Changes to a minibinder against a co-chaperone DjlA N-terminal domain-containing protein

The target, a co-chaperone DjlA N-terminal domain-containing protein from Gammaproteobacteria: MIASSLKSILKIFDERPSSDKEVQDLFNETVLMTLSRATSVDSNIHPVEVGIARQIVEELTGQDVTDRDIRVASSSAIYEVGSLSRYLNAVSSSLSLDRKLELVNGLAKVINADERITEREVFFFNMVVSDLNLRASDLCGLSQTQSF

The starting binder: SSEAEIRKHVKDGQGKIIEAIKEGKSIEEIEKIFQEALKEYPDLDDEELLQVAFYLYILLQKYKEKQ

Predicted starting complex, target first:
């Protein structure tokens, strides 16, 4: 349920997740918030991107999500770019590298859905990557095998 | 760095990845080429480098999807 995501967001600002379920709930909310916001980055909500975002959110979270759920999340004031940036930075330490890369891959699919990528979409992608404390090298696919 | 320099580096990095694909290199080898290409752009700050990396990432992901 999309409405339950607000409770999880408020919990993040007050305390950190302490169980596998709470971490999964956090990941699910992060996916929904990030991919939904991607559909409205250019001020116009594109129906193709909404449909793609819905499919990917369902794939990553296992939750039934509707196009309406995406549209509602994308227009929420709490998920405006500045608020989303703070949210992503706050959740970063609670998400594994693998989870972060799943999110980033899903975001890239939404942005590239109509094979047109705007400057605002590139900026948004880079903001997400930076807020999750990922580097360019993490995108190369070798970061999982590199240890110090 | 200028927008033109970012565009030049994107073209350079994409060319390396495309050539590796044509040569039949494995995904792991292509990922290494991607990583090494990013080290060749010392004139870019972190944000500019990530911008280049984004375009190389998109190219590689599209190739992987067609495999």
């Amino acid at each position: 349920m999309i409405a339950s995501s607000l409770k999880s967001i408020l919990k993040i600002f007050d305390e950190r997740p302490s169980s596998d379920k709470e971490v999964q709930d956090l990941f699910n909310e992060t996916v929904l918030m990030t991919l939904s916001r991607a559909t409205s980055v250019d001020s116009n909500i594109h129906p193709v991107e909404v449909g793609i975002a819905r499919q990917i959110v369902e794939e990553l979270t296992g939750q039934d999500v509707t196009d309406r759920d995406i549209r509602v999340a994308s227009s929420s004031a709490i998920y405006e770019v500045g608020s989303l940036s703070r949210y992503l930075n706050a959740v970063s330490s609670s998400l594994s590298l693998d989870r972060k890369l799943e999110l980033v891959n899903g975001l890239a699919k939404v942005i590239n859905a109509d094979e047109r990528i705007t400057e605002r979409e590139v900026f948004f992608f880079n903001m997400v990557v930076s807020d999750l404390n990922l580097r360019a090298s993490d995108l190369c696919g070798l970061s999982q095998t590199q240890s110090f | 760095s200028s927008e033109a320099e970012i565009r030049k580096h994107v073209k350079d990095g994409q060319g390396k990845i495309i050539e590796a694909i044509k040569e039949g290199k494995s995904i792991e080898e292509i990922e290494k080429i991607f990583q090494e290409a990013l080290k060749e752009y010392p004139d870019l700050d972190d944000e500019e480098l990530l911008q280049v990396a984004f375009y190389l990432y998109i190219l590689l992901q599209k190739y992987k999807e067609k495999q």

All structures, and all judgments of whether a change strengthened, weakened or preserved binding, were computed rather than measured.

Trial 1. Relative to the baseline (the best design so far, here the starting one), E31K/Q35N was predicted to make a poorer binder. On the binder's second helix, Glu31 and Gln35 had rested against the target's Cys140 and Leu142, with Glu31 also touching Gly141. The changes reversed a charge and shortened an amide side chain, but the variant could not be placed reliably on the target, so the cause was unclear.

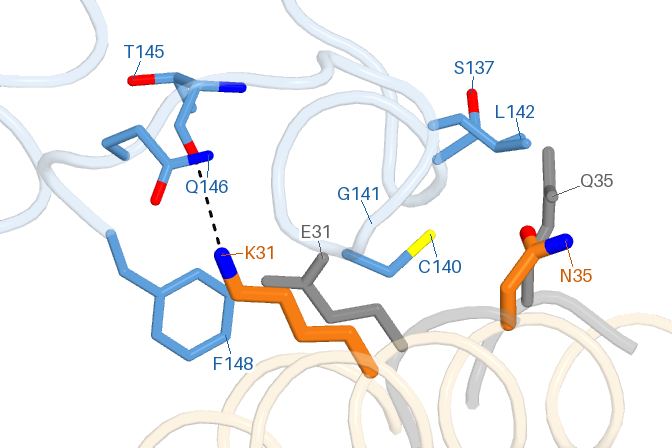
E31K/Q35N near the target's Cys140, Gly141 and Leu142, with old side chains gray, new ones orange and target residues blue. Only one of the repeated predictions is pictured each time, with dashes for its possible hydrogen bonds; the discussion ignores those that don't recur across predictions.

Trial 2. When F34Y/Q61V/E65Q was introduced, predicted binding weakened. The binder's Phe34 had lain against the target's Cys140, while Gln61 and Glu65, on the third helix, only grazed the target's Asn105 and Lys109. No dependable complex emerged. Tyrosine's added hydroxyl may have been unwelcome at a nonpolar contact, although this trial could not separate the changes.

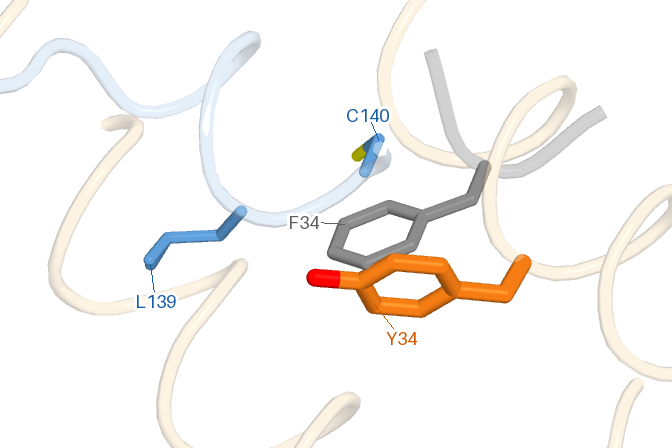
F34Y beside the target's Leu139 and Cys140.

Trial 3. The E31F/A53T/Q61Y variant was expected to bind much less avidly than the baseline. It put aromatic rings at binder positions 31 and 61 and enlarged Ala53, which sat against the target's Ala136. Facing alanines allow helices to approach closely, so a branched threonine might have crowded them, but the variant's placement was too uncertain to tell.

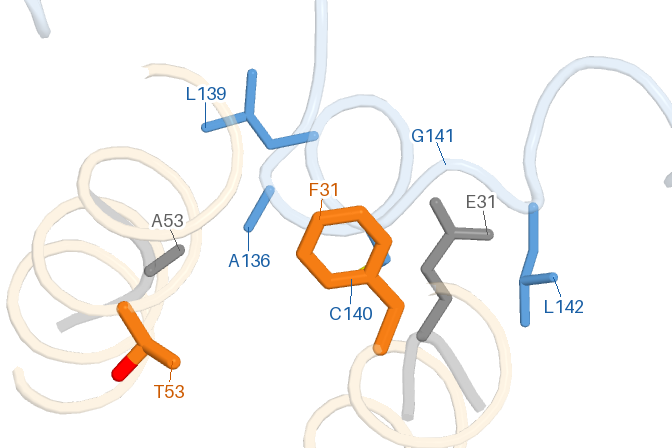
E31F and A53T laid onto the earlier design's pose, near the target's Ala136 and Cys140.

Trial 4. What E31R/L38Y/L49M/F54E did to predicted binding was weaken it sharply, leaving no trustworthy arrangement of the chains. The binder's Leu38 and Leu49 had both met the target's Ala136, and Phe54 had covered the target's Ile117, Val122 and Phe125. Burying a carboxylate among such hydrophobic residues is costly, which made F54E a plausible but unproven culprit.

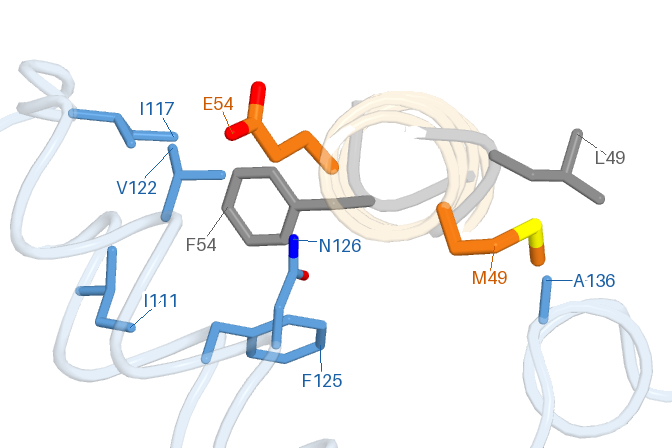
F54E and L49M laid onto the earlier design's pose, with the target's Ile117, Val122, Phe125 and Ala136.

Trial 5. With E31K/Q35N/I58M, the binder appeared in the model to bind less tightly. This repeated the pair from trial 1 and added a flexible methionine in place of Ile58, which had touched the target's Asn112. The methionine did not rescue the pair, and without a credible bound structure its own effect could not be read.

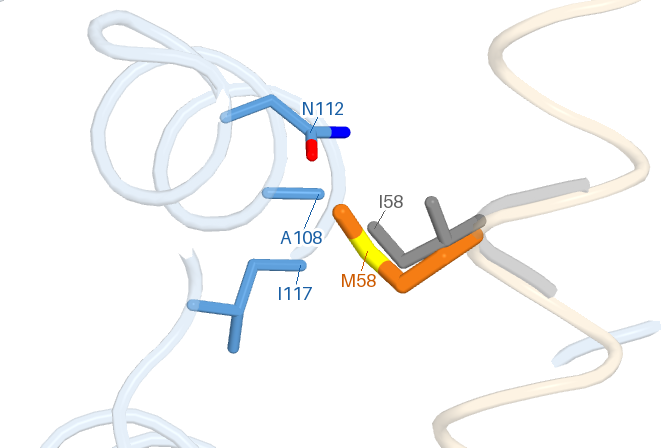
I58M with the target's Ala108, Asn112 and Ile117.

Trial 6. In this binder, E31K/F34Y greatly reduced predicted binding. Both original residues had contacted the target's Cys140, and the new ones could not be positioned with confidence. Each change had already appeared in a losing combination, so the result cast suspicion on both without isolating either.

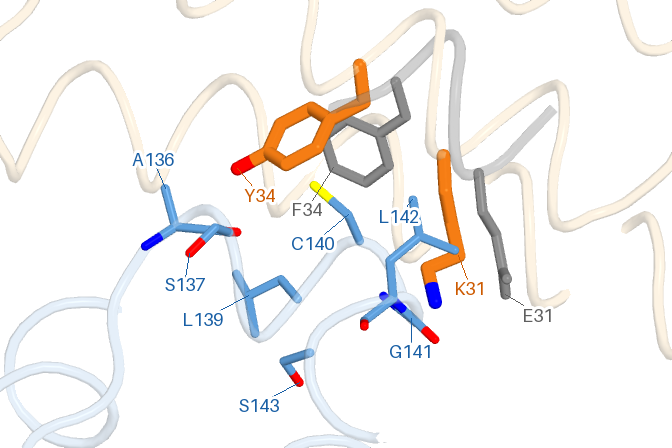
E31K/F34Y laid onto the earlier design's pose, along the target's Ala136 to Ser143.

Trial 7. Relative to the baseline, L38I/Q51D/I58M made a better predicted binder, and it became the new baseline. Whereas Ile58 had met only the target's Asn112, Met58 reached Ala108, Ile111 and Ile117 as well and had a backbone hydrogen bond with Asn112. Asp51 hydrogen-bonded to the target's Asn126, which Gln51 had only brushed, and the contact made by binder residue 38 shifted from Ala136 to Cys140. Elsewhere, the binder's Glu65 gained contact with Lys109, while Glu31 left Cys140 and Tyr57 lost its hydrogen bond to Asn105. Methionine's long, unbranched chain seemed well suited to the hydrophobic surface, though the credit was shared.

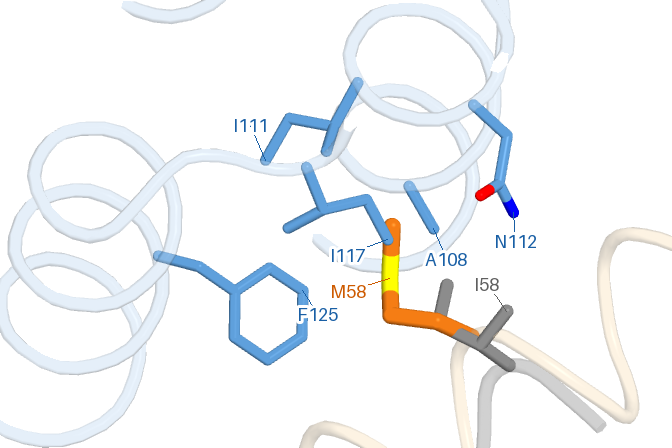
I58M among the target's Ala108, Ile111, Asn112, Ile117 and Phe125.

Trial 8. When Q61V/E65Q was introduced, predicted binding improved, and both changes were carried forward. In the baseline, Gln61 had hydrogen-bonded to the target's Asn105. Val61 instead made a nonpolar contact with the target's Ala108, and the binder's Tyr57 regained its bond to Asn105, perhaps because the glutamine no longer competed for it. Gln65 only skimmed the target's Lys109 and Asn112. This pair had accompanied F34Y in trial 2, which pointed toward the tyrosine as the problem there, although the baseline had since changed.

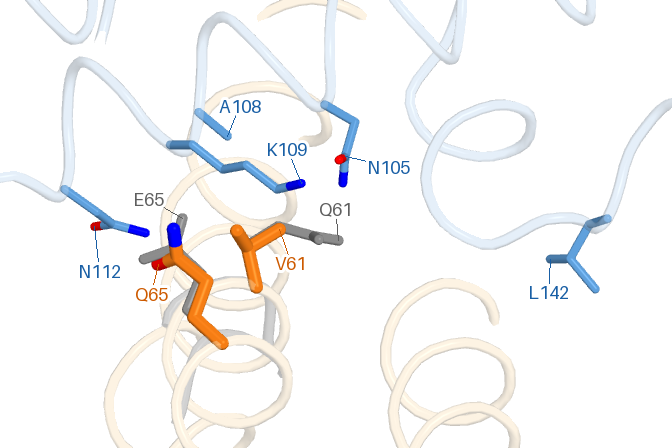
Q61V/E65Q facing the target's Asn105, Ala108, Lys109 and Asn112.

Trial 9. The D46M/D51S variant was predicted to bind far less avidly than the baseline, and its position on the target was unresolved. Asp51 had bonded to the target's Asn126, but the starting design had managed without that bond, so its loss seemed an incomplete explanation. Asp46 lay at the fringe of the target's Arg135, near the start of the binder's third helix. Methionine there may have removed a useful charge attraction or destabilized that end of the helix.

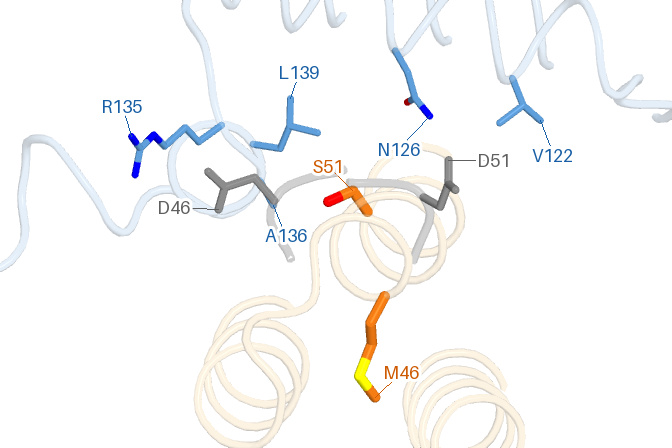
D46M/D51S laid onto the earlier design's pose, near the target's Val122, Asn126 and Arg135.

Trial 10. What D51Y/Y55W did to modelled binding was strengthen it, giving a new baseline. Tyr51 gave up the bond to Asn126, but laid its ring against the target's Val122 and hydrogen-bonded to Glu119. One helical turn along, Trp55 kept the old tyrosine's contact with Val122 and extended to Ile117. Together the larger side chains probably covered more of the hydrophobic patch already used by the binder's Phe54. On the second helix, Glu31 returned to Cys140 and Gln35 gained a hydrogen bond to the backbone of the target's Ser137, while some neighboring contacts were lost.

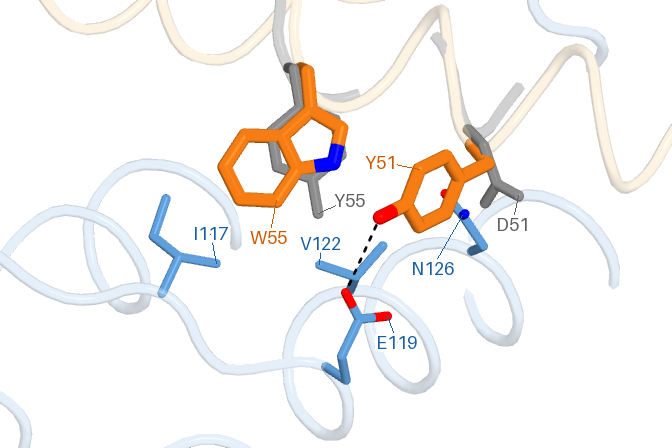
D51Y/Y55W with the target's Ile117, Glu119, Val122 and Asn126.

Trial 11. With Q35I/I38Q, the binder appeared, by prediction, to bind less tightly. Ile35 touched the target's Cys140 but could not reproduce Gln35's hydrogen bonds to the backbone of Ser137 and Cys140. Gln38 kept contact with Ala136 and lost Ser137. A polar amide may have suited position 38 less well than leucine or isoleucine had, but neither change was tested alone.

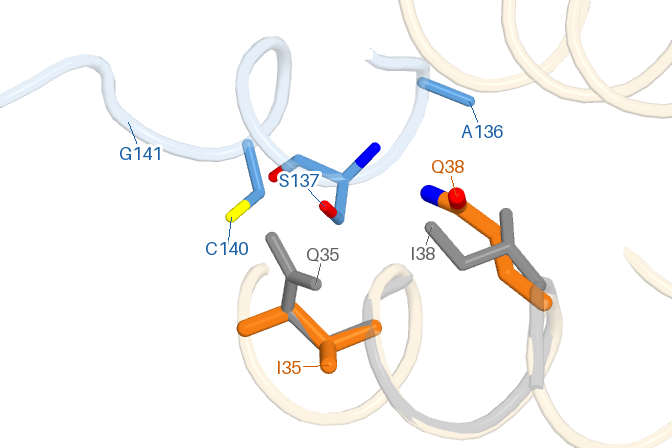
Q35I/I38Q against the target's Ala136, Ser137, Cys140 and Gly141.

Trial 12. In this binder, D45P/Q65A left predicted binding about the same, and the baseline was retained. Binder residue 45 lay in a loop and made no lasting contact with the target as either aspartate or proline. Ala65 gave up only Gln65's glancing contacts with the target's Lys109 and Asn112. Neither side chain seemed to contribute much, and some reshuffling of contacts around Ser137 and Cys140 had no evident net effect.

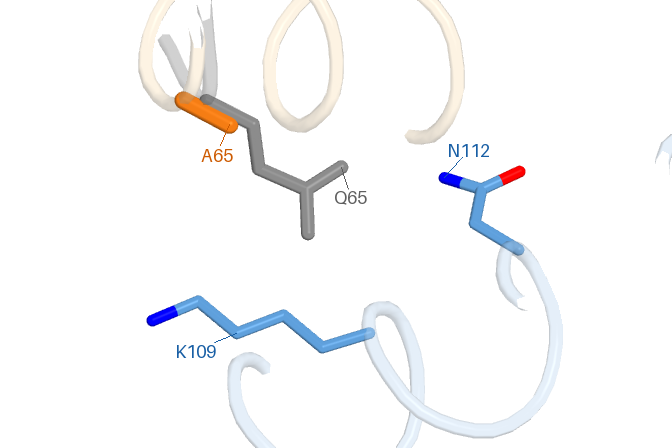
Q65A near the target's Lys109 and Asn112.

Trial 13. Relative to the baseline, P42S/V61M made a poorer predicted binder. Met61 reached beyond the target's Ala108 to Lys109 and Asn112, while loop residue 42 stayed clear of the target. More contact therefore did not ensure a better design. The binder's Gln35 and Ile38 both lost touch with Ser137, suggesting that either the longer side chain or the loss of a rigid proline had disturbed the fit.

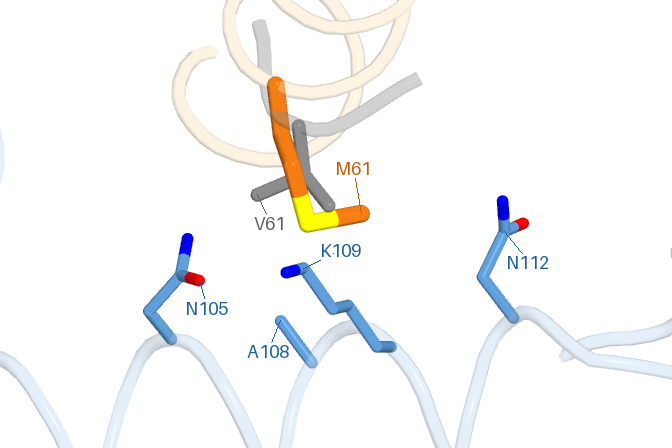
V61M with the target's Asn105, Ala108, Lys109 and Asn112.

Trial 14. When F34W/A53Y/F54W was introduced, predicted binding fell steeply and no convincing complex formed. All the changes enlarged residues already in contact: Phe34 with the target's Leu139 and Cys140, Ala53 with Ala136, and Phe54 with Ile117, Val122 and Phe125. The center of the interface probably lacked room, especially for a tyrosine replacing an alanine.

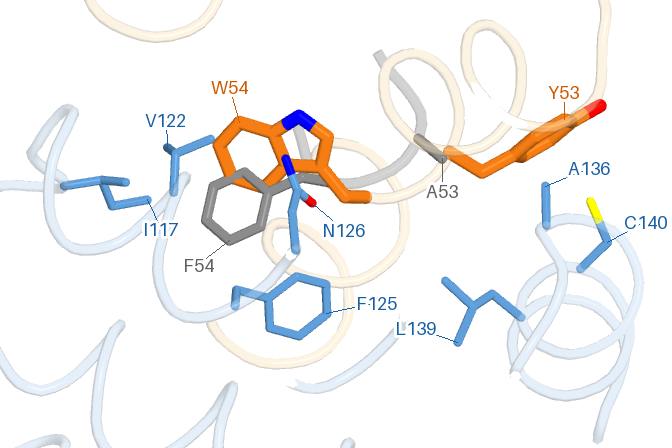
A53Y and F54W with the target's Ile117, Val122, Phe125 and Ala136.

Trial 15. The K32R/Q35Y variant was expected to bind about as well as the baseline and was not adopted. Tyr35 lay across the target's Ser137 and Cys140 without Gln35's hydrogen bonds, and Arg32 just reached Leu142. The binder's Lys62 also gained a salt bridge to the target's Glu115, while Ile38 lost Ser137. The gains may have offset the losses, but those hydrogen bonds looked dispensable, which shifted suspicion in trial 11 toward I38Q.

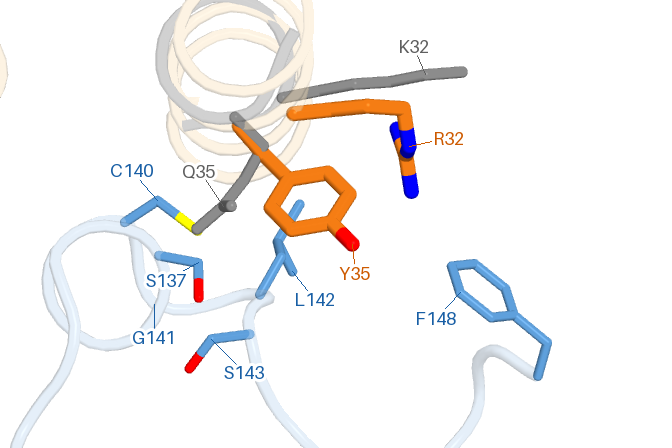
K32R/Q35Y near the target's Ser137, Cys140 and Leu142.

Trial 16. What V10I/E31K/Q35N/K64E did to predicted binding was strengthen it, and the variant became the baseline. Glu64 hydrogen-bonded to the target's Asn105, where Lys64 had made no consistent contact, and the binder's Val61 and Gln65 settled against Lys109. An acidic residue plausibly suited the neighborhood of that lysine better than another positive charge. Lys31 kept the contact with Cys140, Asn35 only grazed the target, and Ile10 on the first helix stayed away from it. E31K/Q35N had lost in trial 1, so either its effect depended on the surrounding design or the other changes outweighed it.

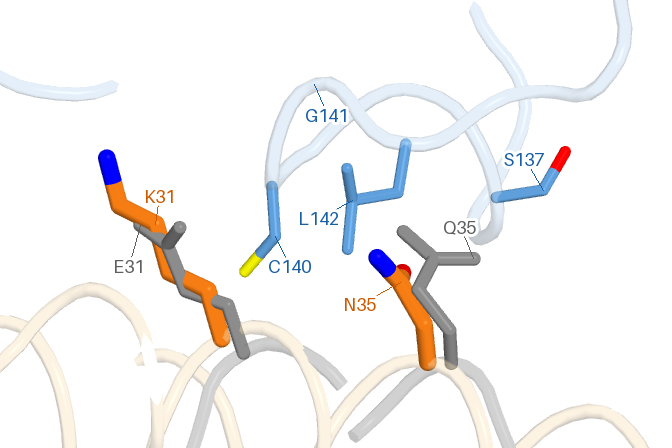
E31K/Q35N beside the target's Ser137, Cys140, Gly141 and Leu142.

The design from trial 16 was the best overall, with a confidently modelled interface and far better predicted binding than the start. Its sequence: SSEAEIRKHIKDGQGKIIEAIKEGKSIEEIKKIFNEAIKEYPDLDDEELLYVAFWLYMLLVKYEQKQ

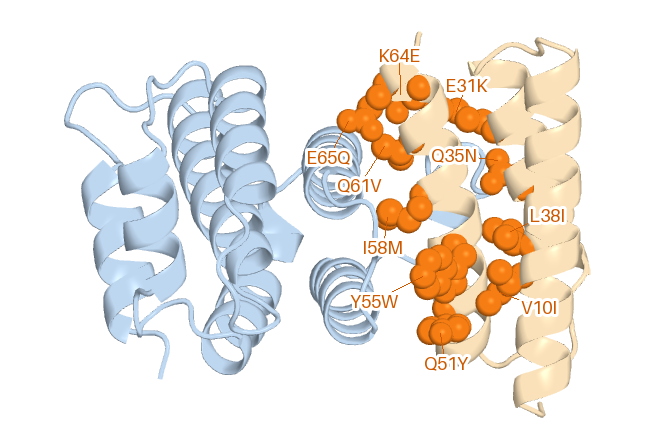
The whole final complex, with the target pale blue, the binder pale orange and side chains that differ from the start as orange spheres.

For this target, the predictions favored a largely hydrophobic face on the binder's third helix. Phe54 covered the target's Ile117, Val122 and Phe125, flanked by the large aromatics Tyr51 and Trp55 and by a flexible Met58 reaching toward Ala108 and Asn112. A compact valine at position 61 suited Ala108, and the binder's Tyr57 combined nonpolar contacts with a hydrogen bond. The favored polar partners were Tyr57 and Glu64 for the target's Asn105, and Tyr51 for its Glu119.

Around the target's Ala136 and Cys140, the better designs kept a small Ala53, aliphatic side chains at 38, 49 and 50, and phenylalanine at 34. Binder positions 35 and 65 were more tolerant. The predictions argued against extra bulk at 34, 53 or 54, a charge at 54, a polar residue at 38 and the replacement of Asp46 with methionine, though each of these was tested only alongside other changes.